# Nanobody mutants against a bacterial stage 0 sporulation protein A homolog

The target is a stage 0 sporulation protein A homolog from bacteria.

Target sequence: MKKTILVIDDSPFVVNQIKEITAHTEYEVIGHAKTGEAGIEIFKELHPDIITLDIIMPGIDGMETAKEILNLDADANILMLSSLCDNGTLEEVKSIGLKYLLPKPIEAGLLLATFELLTKR

Starting nanobody, numbered sequentially along the chain: EVQLVESGGGLVQPGRSLTLSCAASGFTVSSNVMTWYRQAPGKQRELVAFIRGSYRMYADSVKGRFTISRDNAKNSIYLQMNSLRPEDTALYYCAAYILDPGGRNYVKKYWGQGTQVTVSS

Computed backbone of the complex, before any changes:
């Protein structure tokens, strides 16, 4: 059984990169949204195992999107991605109950190891 | 050829400390995601910790007690295990996530043979 991924990111390059990284793995991208609003709706429909979520997007931003998803499912596995991986951003991510923030550009090994921690219970 | 050799396992009493070592050859530990896994009898293998650059991440079950580290000169990684508990009893494996030379975001995992840690009165 593959673990499923919803990618919420307005960059098609990022979506394709995650698909390439997860090819031949136990993970599979099953959905993509370009906005937080669309991402929330797709989350409700697909119930993915993992959500990768860009902080900076048109419409509602990634932090607000994460809060809404956590309101819907407090156990949602959300991995935040950002071009800005500073201490302030990490503290904000932690303040809403999340644990993981990775930098862009995405590194394949780091992404996969983080997915494994996110999904291991 | 990639090789990973774990050492440092043993029998220890609860509450004590132990340091595991993993010596790597055939690749550079500083250029890759390096991990520690463990497998207890009758359980699935689980990721315990990983290190990549400045990122050190831990499973919830060991956070605050275990520390992963790297020595680039010896091409080795370590797992410092403090406040050991009987549930930490397992065969501990070193593993590496290595990007395939083809450079297409394809990652392979390479495993050591494991070193046994037994925490018992």
């Amino acid at each position: 059984m593959k673990k499923t991924i919803l990618v919420i990111d307005d960059s098609p390059f990022v979506v394709n990169q995650i698909k390439e990284i997860t090819a031949h793995t136990e993970y599979e991208v099953i959905g993509h949204a370009k906005t937080g609003e669309a991402g929330i709706e797709i989350f409700k429909e697909l119930h993915p195992d993992i959500i990768t979520l860009d902080i900076i997007m048109p419409g509602i931003d990634g932090m607000e999107t994460a809060k809404e998803i956590l309101n819907l499912d407090a156990d949602a596995n959300i991995l935040m991605l950002s071009s800005l991986c500073d201490n302030g951003t990490l503290e904000e991510v932690k303040s809403i109950g999340l644990k993981y923030l990775l930098p862009k550009p995405i590194e394949a090994g780091l992404l996969l190891a983080t997915f494994e921690l996110l999904t291991k219970r | 050829e990639v090789q990973l050799v774990e050492s440092g396992g043993g029998l220890v009493q609860p509450g004590r400390s132990l340091t595991l070592s993993c010596a790597a050859s055939g690749f550079t530990v500083s250029s890759n995601v390096m991990t520690w896994y463990r497998q207890a009898p009758g359980k699935q293998r689980e990721l315990v910790a990983f290190i990549r650059g400045s990122y050190r991440m831990y499973a919830d079950s060991v956070k605050g007690r275990f520390t992963i580290s790297r020595d680039n000169a010896k091409n080795s990684i370590y797992l410092q295990m403090n406040s050991l508990r009987p549930e930490d009893t397992a065969l501990y494996y070193c593993a590496a996530y290595i990007l395939d030379p083809g450079g297409r975001n394809y990652v392979k995992k390479y495993w050591g043979q494991g070193t046994q840690v037994t925490v018992s009165s």

All structures and binding effects described here are predicted by computation, and none has been measured in an experiment.

## 1. F50→Y

The first mutant carries F50→Y in the nanobody's CDR2 and is expected to have much lower affinity than the starting design, which serves as the baseline. F50 lies against L110, A113, T114 and L117, a largely nonpolar face of a target helix. With tyrosine in its place, the nanobody cannot be positioned reliably on the target.

Tyrosine adds only a hydroxyl to the ring, but a buried hydroxyl needs both room and a hydrogen-bond partner. This patch may offer neither.

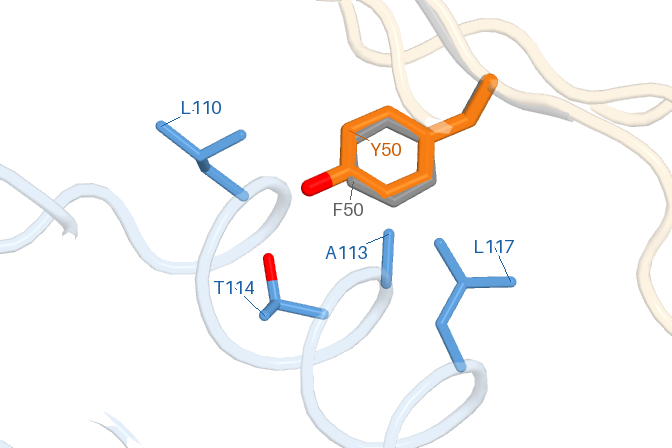
F50→Y overlaid on the baseline pose, with the old side chain in gray, the new one in orange, and target residues L110, A113, T114 and L117 in blue. Each close-up shows one of several predicted models, with close polar atoms joined by dashes; a bond that most other predictions lack is treated as absent in the text.

## 2. R52→N

R52→N, also in CDR2, is expected to reduce affinity sharply. In the baseline, the arginine rests against the target's loop residue E107 and forms a salt bridge with it. The mutant has no dependable pose from which to read new contacts. Asparagine is neutral and much shorter, so it probably gives up the charge pairing and much of the contact surface with nothing to replace them.

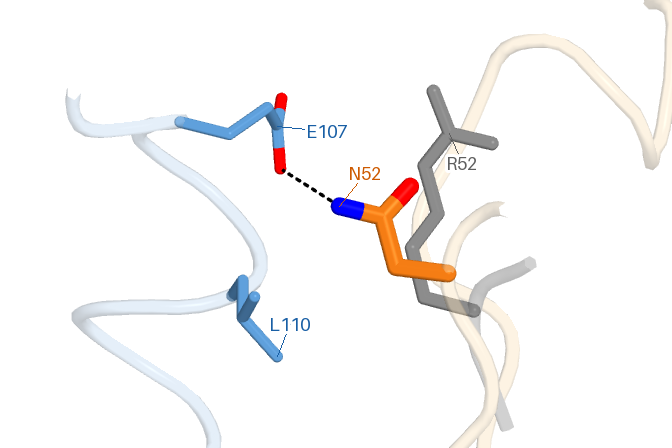
R52→N beside target residues E107 and L110.

## 3. M57→Y

The CDR2 mutation M57→Y brings a large drop in predicted affinity. Methionine contacts the target's Y100 and L117, spanning a strand and a helix, whereas the tyrosine mutant yields no trustworthy arrangement of the complex. A slim, flexible side chain can adapt to the space between two structural elements, and a rigid ring may be unable to do the same.

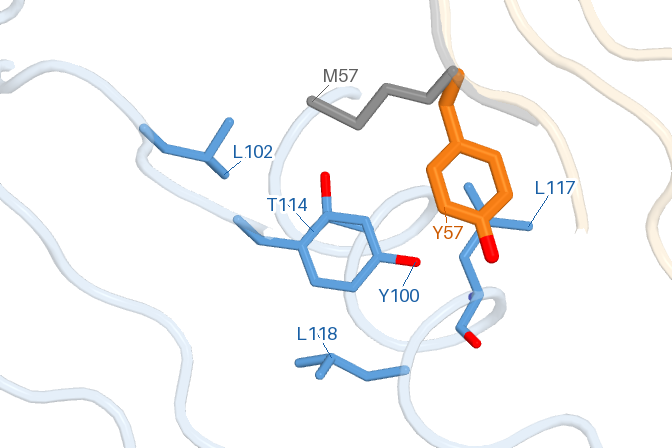
M57→Y superimposed on the baseline pose, with target residues Y100, L102, T114, L117 and L118.

## 4. Y55→R

With Y55→R in CDR2, affinity is expected to fall steeply. The tyrosine sits against the target's P103 and L110, and where the arginine would sit is uncertain because the mutant has no reliable pose. One possible explanation is that a positive charge is poorly tolerated next to these nonpolar residues. The starting design remains the baseline.

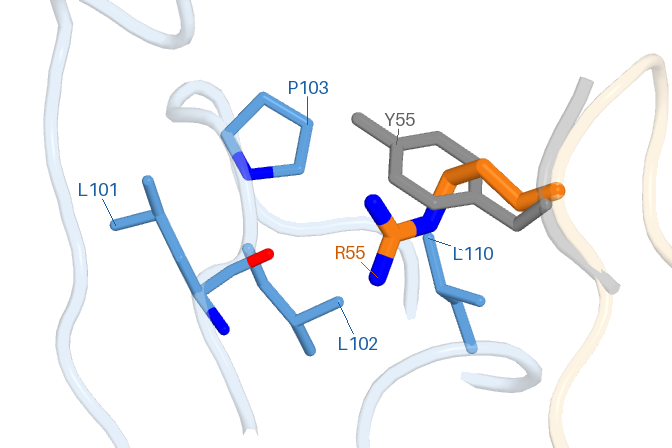
Y55→R laid over the baseline pose, near target residues L101, L102, P103 and L110.

## 5. F50→P

F50→P in CDR2 is expected to enhance affinity. Where phenylalanine reaches the target's L110, A113, T114 and L117, proline touches only A113 and L117.

Fewer contacts do not by themselves explain a gain. Taken with the tyrosine result, they suggest that space is tight here and that a compact nonpolar residue lets the target helix settle more comfortably against the nanobody. Proline's restriction of the backbone may also contribute. This mutant becomes the baseline.

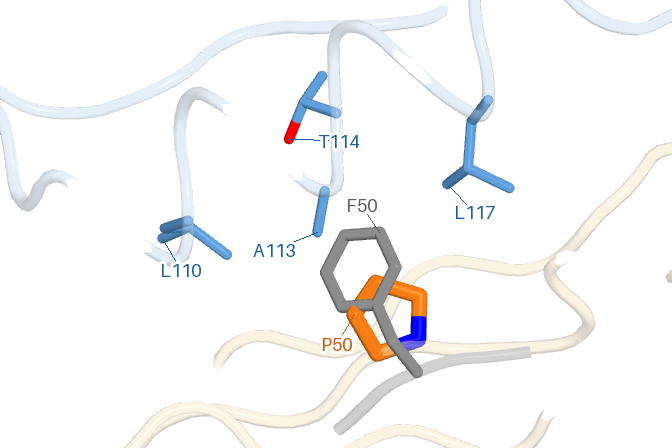
F50→P facing target residues L110, A113, T114 and L117.

## 6. R52→F

Adding the CDR2 mutation R52→F raises predicted affinity further. In the current baseline, arginine contacts the target's E107 and L110 and makes a salt bridge with E107. Phenylalanine keeps both neighbors but cannot form the bridge.

The charge pair therefore appears dispensable if the replacement packs well. A broad ring can cover the leucine and the aliphatic part of the glutamate, which a short, polar asparagine is unlikely to manage. R52→F is carried forward alongside F50→P.

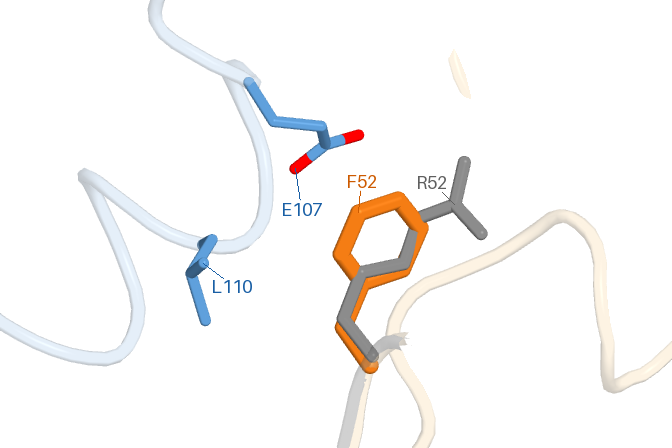
R52→F with target residues E107 and L110.

## 7. Y97→R

A large loss of affinity is expected from Y97→R in CDR3. Tyrosine lies over the target's G109 and A113 and hydrogen-bonds to E116. Arginine retains the first two contacts and replaces the hydrogen bond with a salt bridge.

That looks like a fair exchange, so the contacts alone do not account for the loss. Glycine and alanine leave a shallow, flat area on a helix, which may suit an aromatic ring better than a flexible, charged chain that is costly to remove from water.

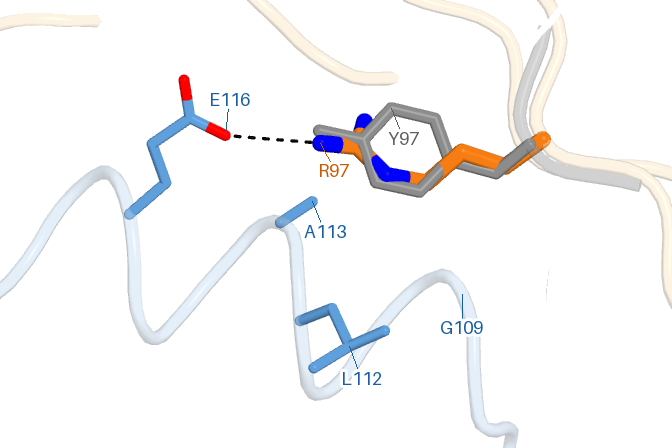
Y97→R against target residues G109, L112, A113 and E116.

## 8. Y55→W

The CDR2 mutant Y55→W is expected to leave affinity essentially unchanged. Tryptophan meets the same target residues that tyrosine does in this baseline: C85, P103 and L110. Elsewhere, the nanobody's E46 gains a salt bridge with the target's K120.

Neither the larger ring nor the added bridge yields a net predicted benefit. The site seems to have room for more bulk without rewarding it, and the baseline keeps Y55.

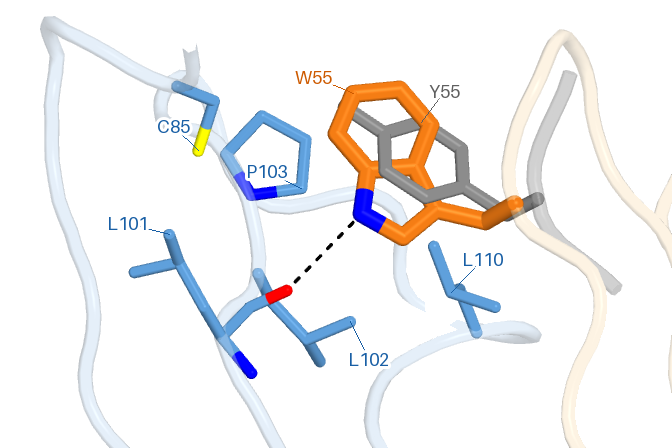
Y55→W among target residues C85, L101, L102, P103 and L110.

## 9. Y55→E

Predicted affinity holds about steady with Y55→E. Glutamate stays in contact with the target's P103 and L110, although it loses the contact that tyrosine makes with C85.

An aromatic ring is apparently not essential at this position. Since tyrosine, tryptophan and glutamate are all tolerated, the trouble with arginine may lie in its positive charge or its length, though that mutant comes from a different baseline. Y55 is retained.

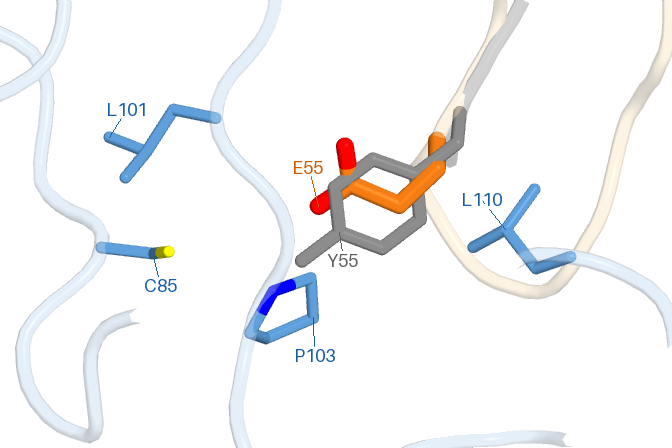
Y55→E near target residues C85, L101, P103 and L110.

## 10. Y97→L

Y97→L in CDR3 is expected to reduce affinity greatly. Leucine touches only the target's G109, giving up tyrosine's contact with A113 and its hydrogen bond to E116.

Leucine is nonpolar but lacks reach, while arginine has reach but no aromatic ring. The two results suggest that tyrosine suits this site because it combines a flat face for the helix with a polar tip for the glutamate.

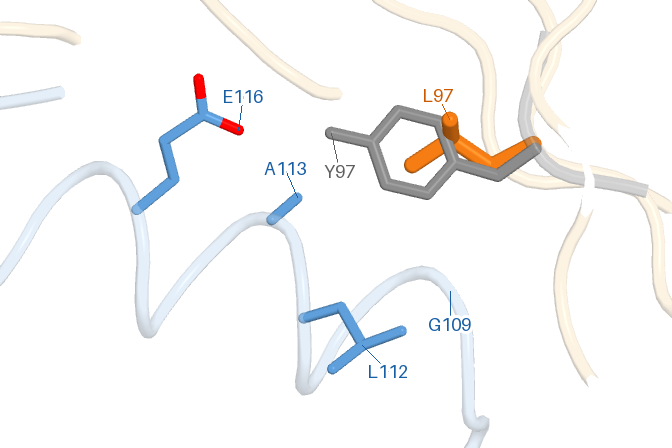
Y97→L alongside target residues G109, L112, A113 and E116.

## 11. P50→L

The mutant with P50→L in CDR2 has lower predicted affinity than the baseline. Leucine contacts the target's A113 and L117 just as proline does, but the nanobody's M57 loses its contact with the target's L110.

A bulkier residue at position 50 may shift the surrounding packing, or the backbone may benefit from proline's rigidity. Either reading is consistent with the phenylalanine and tyrosine results. P50 stays in the baseline.

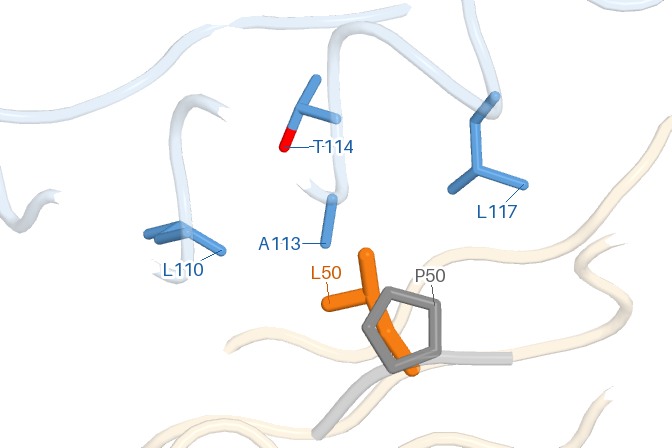
P50→L opposite target residues L110, A113, T114 and L117.

## 12. V107→F

Affinity is expected to suffer heavily from V107→F in the nanobody's CDR3. Valine nestles against the target's A108 and L112, and with phenylalanine no convincing pose emerges. Both side chains are hydrophobic, so size or shape is the likely problem: the ring may not fit where a small branched residue does.

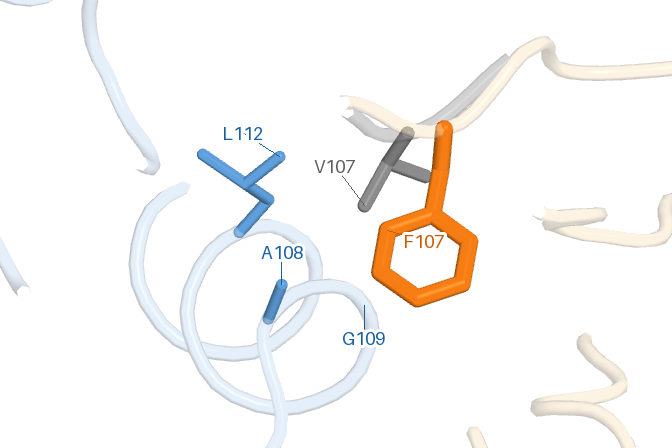
V107→F next to target residues A108, G109 and L112.

## 13. R104→Y

R104→Y, in CDR3, is expected to reduce affinity by a wide margin. Arginine only grazes the target's E20, and tyrosine does the same, so the direct contacts do not explain the result. Losing a positive charge near an acidic residue could matter, since electrostatic attraction acts beyond touching distance. The mutation could also alter the shape of the loop.

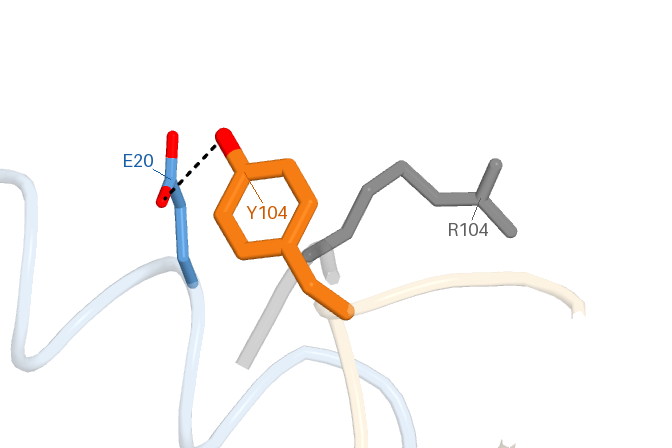
R104→Y with target residue E20.

## 14. N105→L

The CDR3 mutation N105→L leaves predicted affinity far below the baseline. Asparagine sits against the target's E20 and I21 and hydrogen-bonds to E20. Leucine keeps both neighbors but loses the hydrogen bond.

The two side chains are similar in size and shape, which points to polarity as the cause. A nonpolar group beside a carboxylate can displace water without supplying a partner in return.

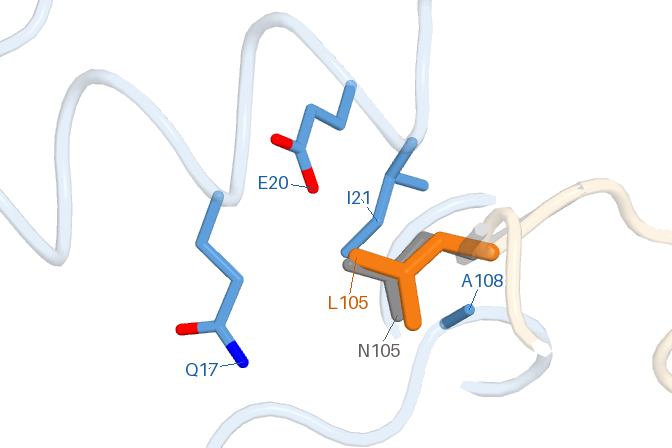
N105→L amid target residues Q17, E20, I21 and A108.

## 15. F52→V

For F52→V in CDR2, the expected result is a severe reduction in affinity. Phenylalanine covers the target's E107 and L110, while the valine mutant cannot be placed with any certainty.

Both short residues tried here, one polar and one nonpolar, fare badly, and the larger arginine and phenylalanine both reach the target. Position 52 seems to need reach first, with an aromatic surface as a further advantage.

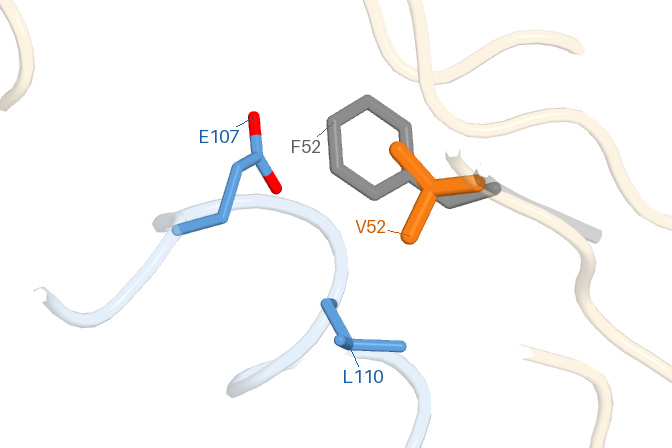
F52→V beside target residues E107 and L110.

## 16. Y106→R

Y106→R in CDR3 is expected to enhance affinity. Tyrosine and arginine both lie against the target's loop residue H24, so no new contact explains the gain.

Arginine's flat guanidinium group can stack on a histidine ring, and its charge may suit a stretch of the target that includes the acidic E20. Both are only possible explanations. Y106→R joins F50→P and R52→F in the baseline.

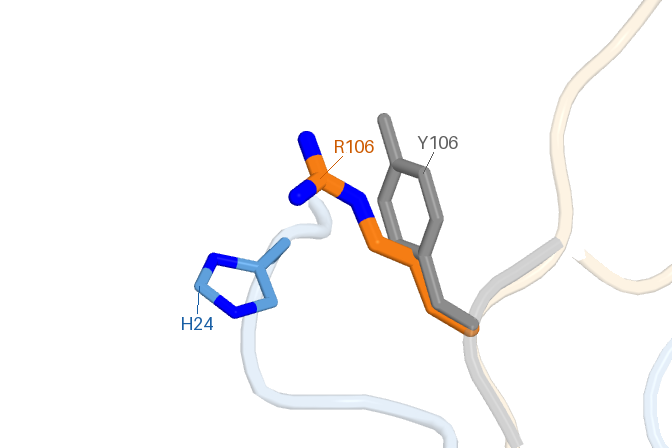
Y106→R with target residue H24.

## 17. D100→L

No appreciable change in affinity is expected from D100→L in the nanobody's CDR3. Neither aspartate nor leucine makes a consistent contact with the target, which probably explains why so large a change in chemistry has so little effect. The baseline keeps D100.

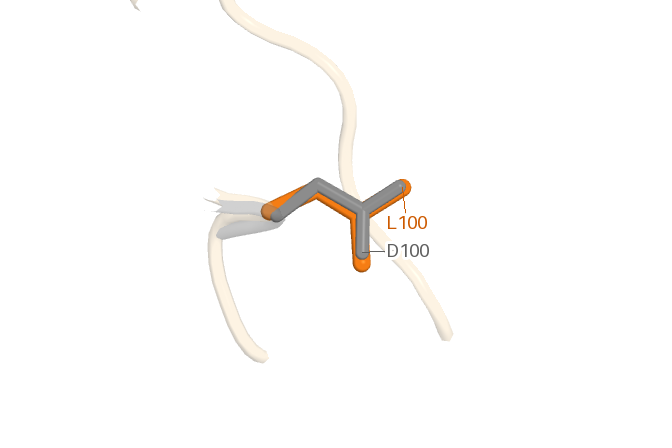
D100→L, with no target residue near enough to be drawn.

## 18. N105→H

Introducing N105→H in CDR3 is expected to reduce affinity. Histidine preserves the hydrogen bond to the target's E20 and the contacts with E20 and I21. Elsewhere, nanobody D60 gains packing against target K99 and nanobody R106 gains a hydrogen bond to target H24, while nanobody M57 loses touch with target L117.

The penalty is milder than that of leucine against its own baseline, which fits a role for the hydrogen bond to E20. The larger ring may nudge the nanobody into a less favorable position, though the mixed contact changes do not settle this. N105 is retained.

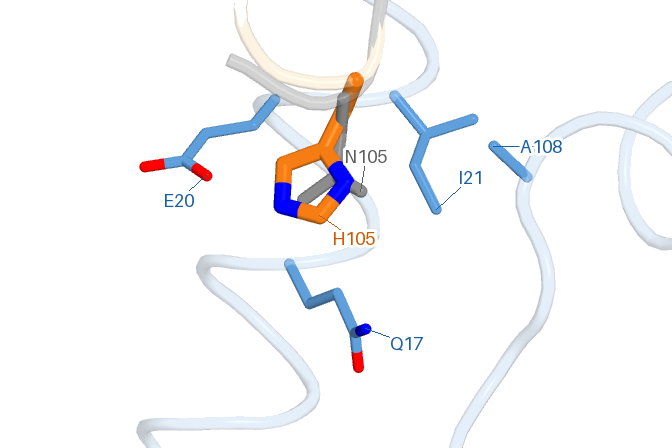
N105→H among target residues Q17, E20, I21 and A108.

## The resulting design

The best design overall is mutant 16, which carries F50→P/R52→F/Y106→R. It is expected to have much higher affinity than the starting nanobody, and its interface is predicted with confidence. In this complex, the nanobody's R104 forms a salt bridge with the target's E20, supporting the idea that its charge matters.

Final sequence: EVQLVESGGGLVQPGRSLTLSCAASGFTVSSNVMTWYRQAPGKQRELVAPIFGSYRMYADSVKGRFTISRDNAKNSIYLQMNSLRPEDTALYYCAAYILDPGGRNRVKKYWGQGTQVTVSS

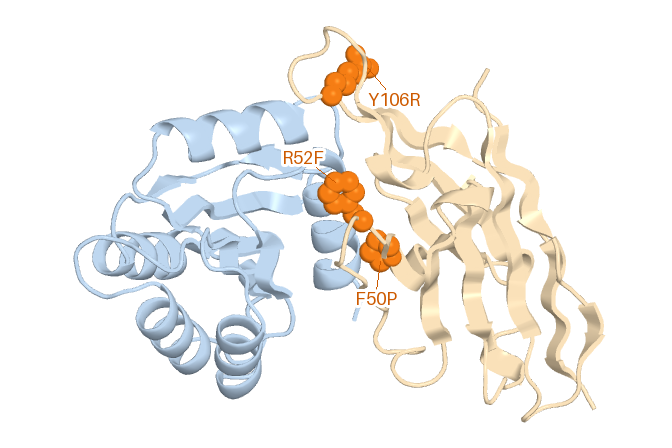
The whole final complex, with the target in pale blue, the nanobody in pale orange, and the side chains of F50→P/R52→F/Y106→R as orange spheres.

## What this target wants from a binder

The predictions favor a closely fitted, mostly nonpolar surface against the target helix that runs through A108 to L117. In the nanobody's CDR2, that means a compact proline at 50, a large aromatic side chain at 52 and a flexible methionine at 57. In CDR3, it means tyrosine at 97, with both its ring and its hydroxyl, and a small valine at 107. The nanobody's V33 and L47 add packing, its Y37 and K109 engage target E116, and its D60 pairs with target K99, although no mutant tests these positions.

Around the target's E20 and H24, the predictions favor polar and positive side chains on the nanobody: arginine at 104 and 106, and a small hydrogen-bonding asparagine at 105. Nanobody position 55 is more permissive, accepting tyrosine, tryptophan or glutamate, and position 100 accepts aspartate or leucine.

The nanobody substitutions to avoid, according to the predictions, are extra bulk at 50, 57, 105 or 107, short side chains at 52, arginine at 55 or 97, tyrosine at 104, and nonpolar replacements that remove the hydrogen bonds at 97 and 105. Along the main target helix, a side chain that fits the surface appears to count for more than one that merely offers a salt bridge.